# Nanobody designs against a Chloroflexota nucleotidyltransferase

Target, a nucleotidyltransferase from a Chloroflexota bacterium (possibly one domain of it): MTRLHTDHPLVQVETDLDGVPTLLRLNGVTHGEVGICNRWLVDDDWWREPVARHYYKLVTRDGLLCTVYLDEIRGTWHLERIFD

Starting nanobody (VHH): QVQLQESGGGLVQSGGSLRLSCAASRNIYLLFIIGWYRQAPGNQRELVASINSQGMTIYVDSVKGRFTISRDIAENTVYLQMNSLNPEDTAVYYCKGLENRGFEVYHYWGKGTQVTVSS

Structure prediction before any mutation:
Amino acid sequence: MTRLHTDHPLVQVETDLDGVPTLLRLNGVTHGEVGICNRWLVDDDWWREPVARHYYKLVTRDGLLCTVYLDEIRGTWHLERIFD
Amino acid sequence: QVQLQESGGGLVQSGGSLRLSCAASRNIYLLFIIGWYRQAPGNQRELVASINSQGMTIYVDSVKGRFTISRDIAENTVYLQMNSLNPEDTAVYYCKGLENRGFEVYHYWGKGTQVTVSS
């Protein structure tokens, strides 16, 4: 069941020097050794509020498949969705 | 800690060009995203353009085709080439960098440089 949510909760992400995720911490649980399935950028200035997001679809060693993004403006990582 | 210093601002006529520079105190590849923001009087600071460590760029719609962000790793500097300037581009322009250390994202800001476009 795909989750459709209007809010994207904060998530903690450790990256390499290029800013590519290497570890994901969700609700106090560290999910190590991520594999990057896809990456893309979203920019948008709907209603005079720019959106600049760096998206990563990733899979963790323990089998979590999800999409996260860095909100470039706020400097915060967010969980967009988890794939069941 | 990274310190950022902007230069290249000034007064220019509408239709003119300026090139802004942002010099970093440390190697700029430590900033996995670096870019330019601007703030006109009475407005909030807004993104103009950014570039990430892989060279991928973001521009806001109002500057696309007119502004170009680039970086020179050897000179430890990021540039904003501004062409076809109009009075709506008048603002203080700030350089901003992001660094991801551990699970934390750090923000670094320059002091800003004034760009004034006369009609």

The site is made of strands and their connecting loops. The target's strands supply nonpolar side chains such as L23, L41, L70 and W77 alongside the charged E14, R25, R39 and D43, while its loops include L17 to V20 and E72 to I73. Residues are numbered sequentially along each chain, not by an antibody scheme.

Every structure and outcome here is predicted by a model, and none is measured. Each design makes one replacement in the nanobody and is compared with the working design, the best so far, which is initially the starting sequence.

## K96->F

With K96->F, the predicted association of this binder with the target seems to deteriorate. K96, in CDR3, hydrogen bonds to the backbone of target I73. Phenylalanine lies against target E72 but cannot donate that bond, and binder H107 also loses its bond to the backbone of target R74. This loop probably suits a polar partner better than a ring. K96 stays.

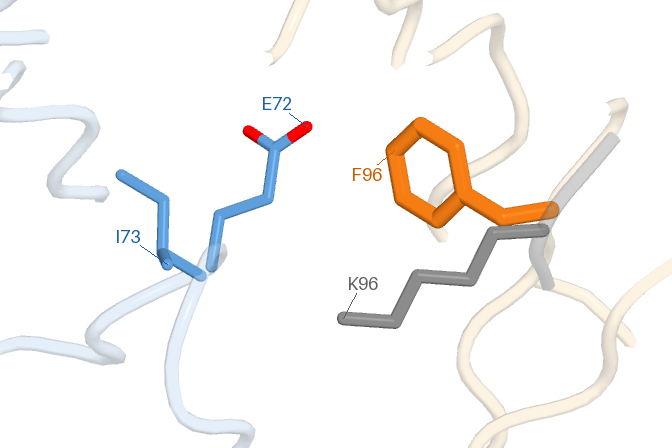
K96->F near target E72 and I73, with the old side chain in gray, the new one in orange and target residues in blue. Here and below, any dashes link polar atoms that lie close in one sampled model; the text goes by what most predictions agree on, which may be fewer bonds.

## I33->Y

With I33->Y in place, predicted binding falls sharply. I33, in CDR1, rests against target H54 and E72, whereas the tyrosine variant has no reliable placement on the target. A space that fits a compact, branched side chain may be too small for a phenol ring. The working design keeps I33.

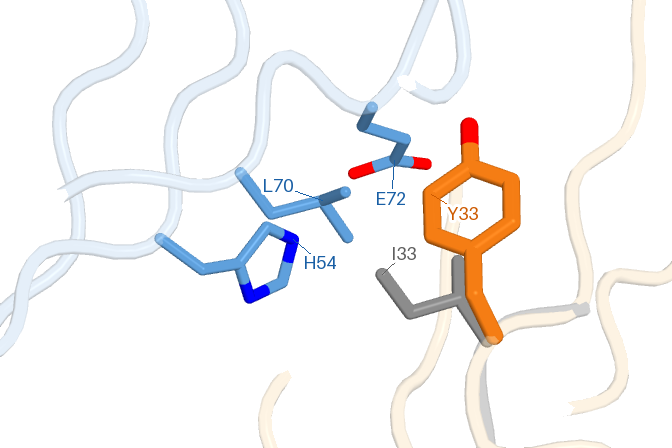
I33->Y laid onto the earlier design's pose, with target H54, L70 and E72.

## F32->A

With F32->A applied, modelled binding to the target is greatly reduced. The CDR1 ring covers target G19 and L70, and with alanine the model finds no convincing complex. Glycine leaves the target backbone open for a large side chain to lie on, and a methyl group probably covers too little of it. F32 is retained.

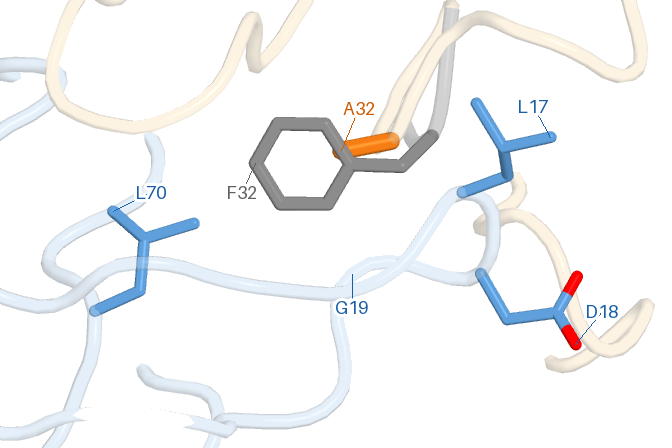
F32->A superimposed on the earlier design's pose, with target L17, D18, G19 and L70.

## L98->Y

Note: L98->Y is expected to weaken the complex with the target severely. L98, in CDR3, leans on target E72, which also touches binder I33 and hydrogen bonds to binder S50. The tyrosine variant's position is uncertain, perhaps because the longer, rigid side chain crowds this shared contact. Leucine stays.

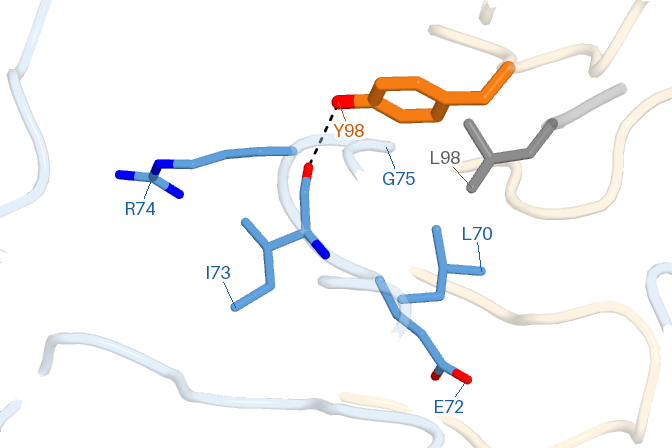
L98->Y beside target L70 and the stretch from E72 to G75.

## N52->D

With N52->D, the association seems to improve in the prediction. N52, in CDR2, only grazes target H54. Aspartate is nearly the same size but negatively charged, and it forms a salt bridge with target R39. Neighboring binder S53, already bonded to the backbone of target D18, gains a further hydrogen bond to that residue.

The likely benefit is charge pairing without added bulk. D52 enters the working design.

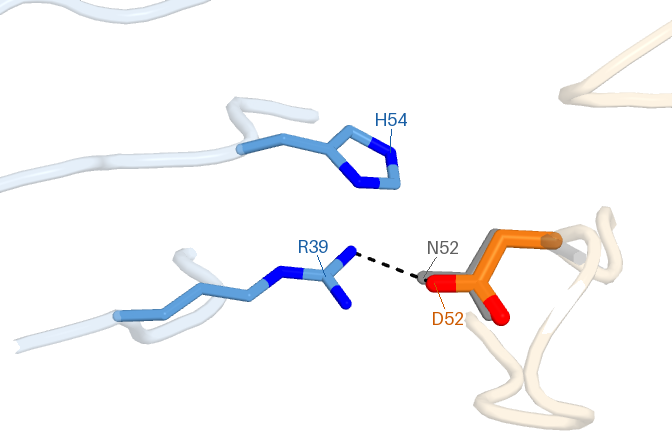
N52->D with target R39 and H54.

## L98->Y with D52 present

With L98->Y in place alongside D52, computed binding falls steeply. Leucine's contact with target E72 again gives way to a complex the model cannot place with confidence. The same result in both backgrounds suggests a local problem of fit that the CDR2 salt bridge cannot offset. L98 is kept.

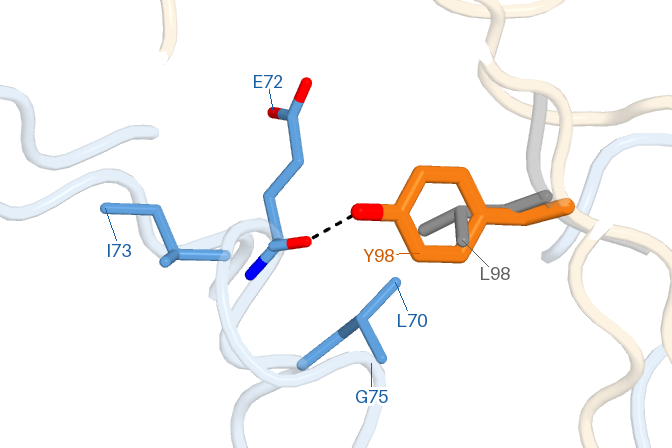
L98->Y in the D52 background, with target L70, E72, I73 and G75.

## Y29->L

With Y29->L applied, predicted binding to the target is reduced. Both tyrosine and leucine at this CDR1 position only brush target L17, so the direct contacts do not explain the result. Elsewhere, binder K96 loses a hydrogen bond that it makes to the backbone of target E72 in the working design, which could reflect a small shift of the nanobody. Y29 remains.

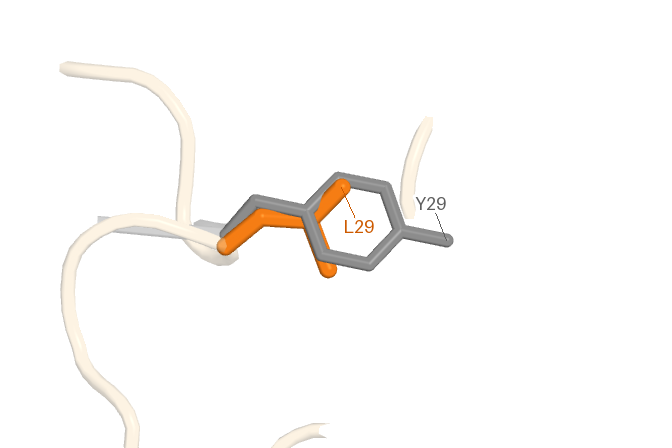
Y29->L, with no target residue close enough to be drawn.

## H107->S

Note: H107->S is expected to strengthen the complex with the target. H107, in CDR3, hydrogen bonds to the backbone of target R74, while the smaller serine makes no lasting contact with the target. The contacts do not account for the gain, but they suggest that this bond is dispensable here. The working design now carries D52 and S107.

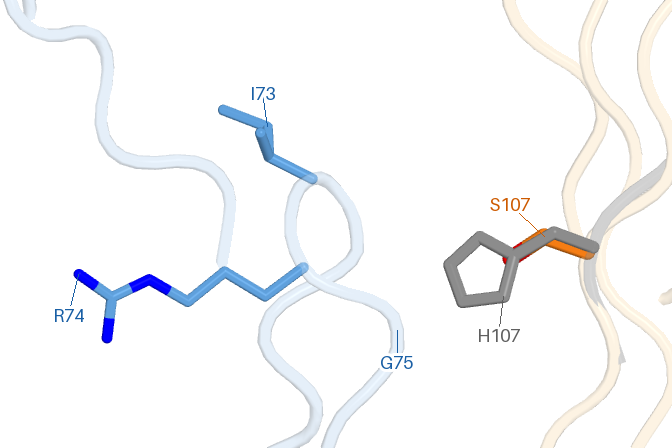
H107->S near target I73, R74 and G75.

## F32->P

With F32->P, the modelled association seems to deteriorate badly. In the working design, F32 lies across target D18, G19 and L70; with proline, no dependable arrangement emerges. Like alanine, proline probably lacks the reach to cover this patch, and it may also distort the CDR1 backbone. F32 stays.

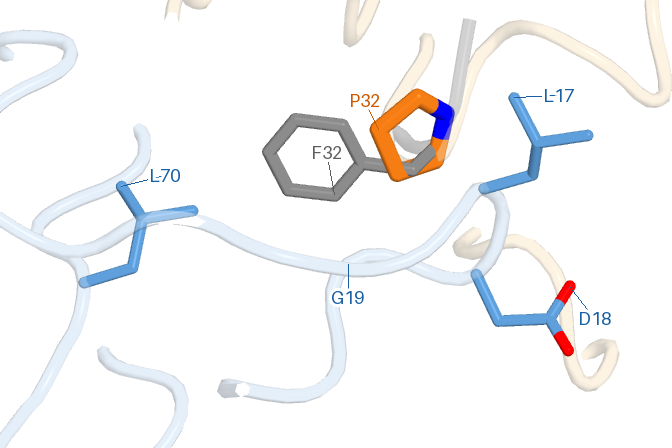
F32->P laid onto the earlier design's pose, with target L17, D18, G19 and L70.

## G102->T

With G102->T in place, predicted binding falls a long way. This CDR3 glycine skims target V13, E14 and T15, whereas threonine keeps only a faint contact with E14. Binder F32 also loses contact with target D18, and framework L47 with target I73.

Glycine may permit a turn or a close approach that a branched residue prevents, with effects across the interface. G102 is retained.

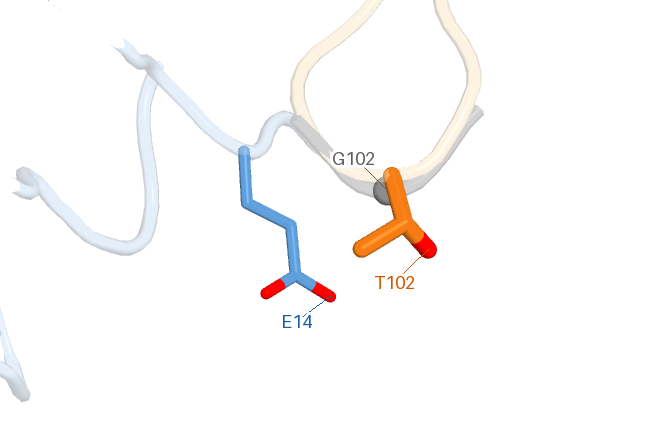
G102->T next to target E14.

## I58->F

With I58->F applied, binding to the target is expected to be much reduced. I58, in CDR2, nestles against target L41, D43 and A52. The phenylalanine variant cannot be docked with any certainty. Both side chains are hydrophobic, so size and shape are the likelier problem. Isoleucine stays.

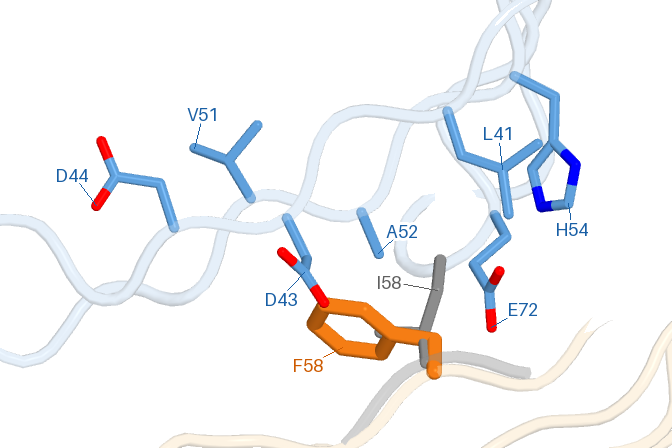
I58->F superimposed on the earlier design's pose, with target residues including L41, D43 and A52.

## F103->L

Note: F103->L is expected to weaken the complex considerably. F103, in CDR3, spreads over target Q12, V13, E14, L23 and R25, a surface where even the polar residues offer aliphatic stems to a flat ring. With leucine, the model has no firm position for the binder, suggesting that hydrophobicity alone is insufficient. F103 is kept.

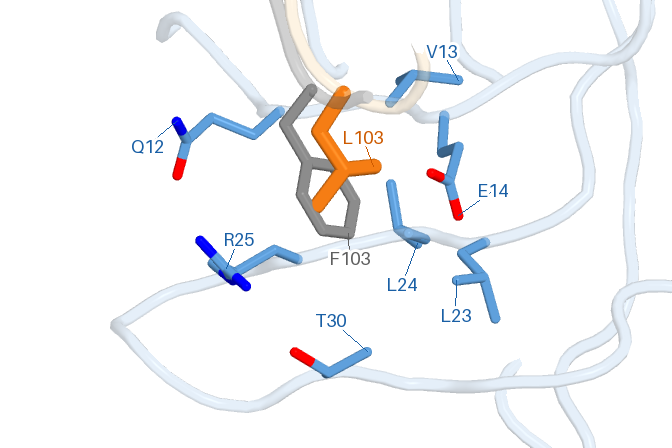
F103->L laid onto the earlier design's pose, with target residues including Q12, V13, E14, L23 and R25.

## F32->M

With F32->M, the predicted association with the target seems to hold. Methionine preserves the contacts with target G19 and L70, though not the one with D18. Set beside alanine and proline, it suggests that this position needs a long nonpolar side chain, which need not be aromatic. With no clear gain, the working design keeps F32.

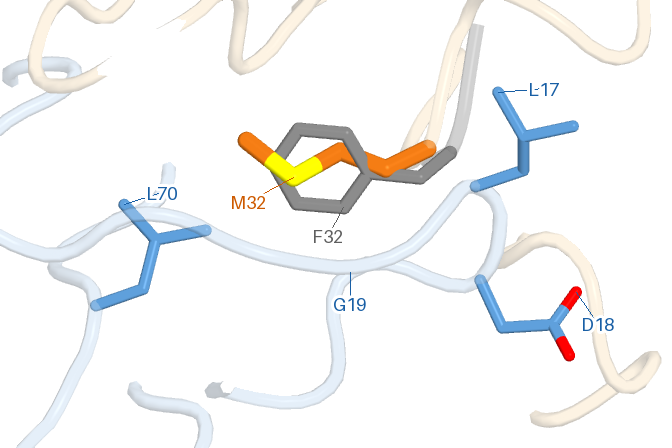
F32->M with target L17, D18, G19 and L70.

## F103->Q

With F103->Q in place, modelled binding falls drastically. Glutamine could in principle hydrogen bond to target Q12, E14 or R25, but the variant yields no trustworthy complex. A flexible amide is probably a poor substitute for the ring lying over those residues and over target V13 and L23. F103 remains.

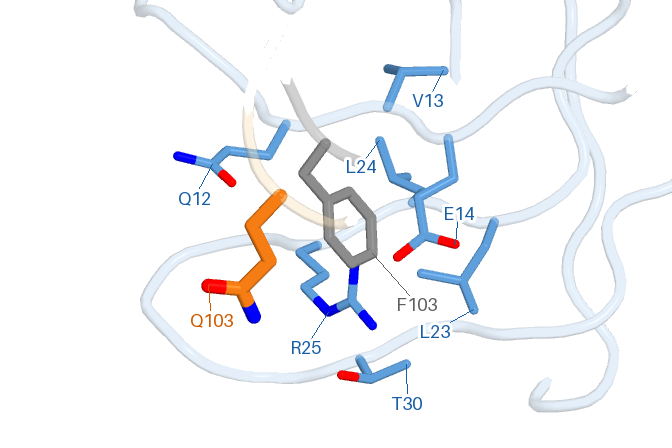
F103->Q among target residues including Q12, E14, L23 and R25.

## F103->M

With F103->M applied, computed binding to the target is heavily reduced. The ring's broad contact, from target Q12 across to R25, is lost to an uncertain placement. Methionine serves at binder position 32, but here it fares like leucine and glutamine. Together these replacements point to a need for a wide, flat aromatic face, and F103 stays.

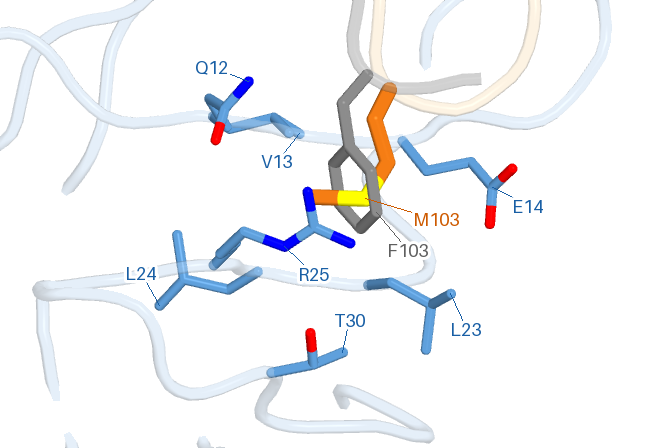
F103->M superimposed on the earlier design's pose, with target residues including V13, E14, L23 and R25.

## V105->I

Note: V105->I is expected to weaken the complex markedly. V105, in CDR3, sits against target G75, and the isoleucine variant finds no assured fit. Packing onto a glycine brings valine close to the target backbone, where there may be no room for even one more carbon. Valine is retained.

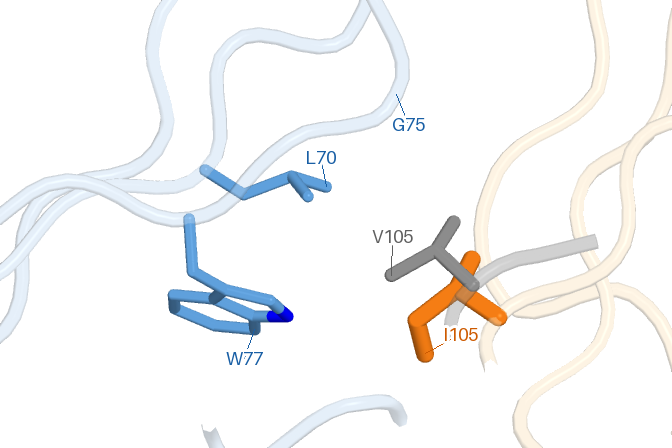
V105->I laid onto the earlier design's pose, with target L70, G75 and W77.

## N100->Y

With N100->Y, the predicted association seems to deteriorate greatly. N100, in CDR3, hydrogen bonds to the target's V13 backbone and to W77, and rests on target T15. With tyrosine, the binding mode is unresolved. A small amide can donate and accept hydrogen bonds at short range, a geometry the long ring is unlikely to reproduce. N100 stays.

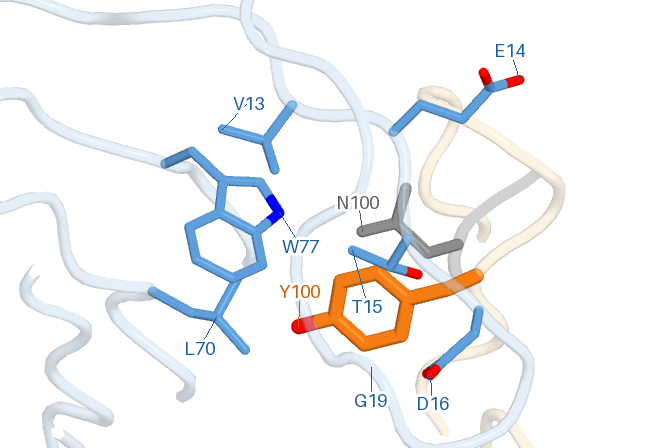
N100->Y superimposed on the earlier design's pose, with target residues including V13, T15 and W77.

## D52->F

With D52->F in place, predicted binding falls sharply. The replacement removes the carboxylate that pairs with target R39, and no credible complex results. Lost charge and added bulk could both contribute, and this design cannot separate them. D52 is kept.

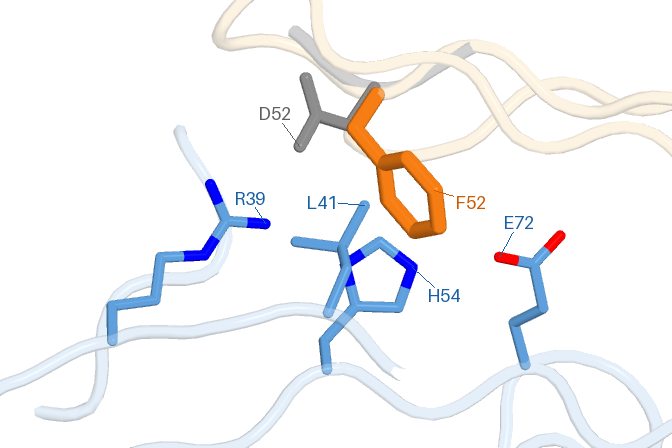
D52->F laid onto the earlier design's pose, with target R39, L41, H54 and E72.

## D52->N

With D52->N applied, binding to the target is expected to be strongly reduced. Asparagine keeps the shape of aspartate but cannot form the salt bridge with target R39, and the model no longer places the binder reliably. This points to charge as the important property.

The starting nanobody does dock with N52, and it differs from this variant only in having H107 instead of S107. The benefit of S107 may therefore depend on D52 holding the complex in place. D52 stays.

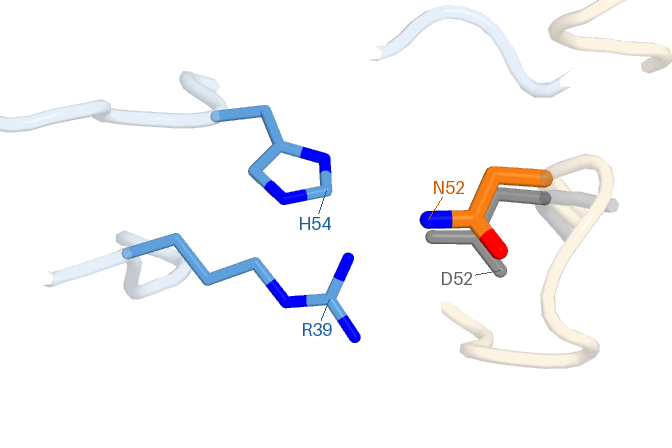
D52->N with target R39 and H54.

## Final design

The best design overall carries N52->D and H107->S. Its predicted binding is far better than that of the starting nanobody, although the modelled interface is only moderately confident.

Final sequence: QVQLQESGGGLVQSGGSLRLSCAASRNIYLLFIIGWYRQAPGNQRELVASIDSQGMTIYVDSVKGRFTISRDIAENTVYLQMNSLNPEDTAVYYCKGLENRGFEVYSYWGKGTQVTVSS

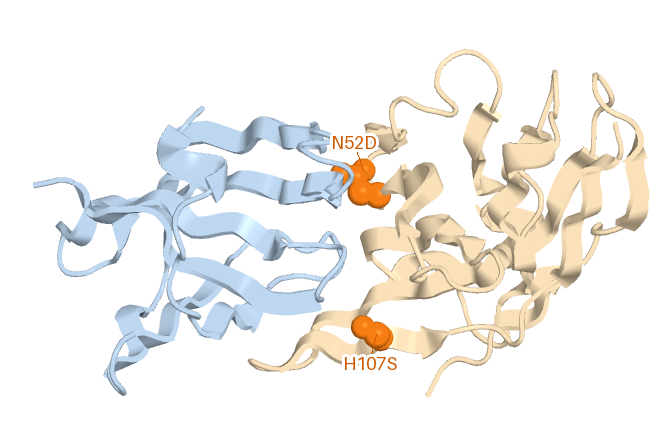
The whole final complex, with the target in pale blue, the binder in pale orange and the side chains that differ from the start as orange spheres.

## What this target wants from a binder

The predictions favor a small acidic residue at binder position 52, facing target R39, and an aromatic ring at 103, lying over target Q12 to E14, L23 and R25. Position 32 needs a long nonpolar side chain on target G19 and L70, with phenylalanine and methionine about equal.

The favored polar contacts are N100 to the target's V13 backbone and W77, and K96 to the backbone of target E72 and I73. Serine does better than histidine at 107 when D52 is present. Glycine at 102 and tyrosine at 29 are worth keeping despite their faint contacts.

Binder I33, I58, L98 and V105 appear to fit closely, and the larger side chain tried at each is strongly disfavored. The predictions argue against adding bulk at these positions or at 100 and 102, shortening the side chain at 32, giving up the ring at 103, or removing the charge at 52.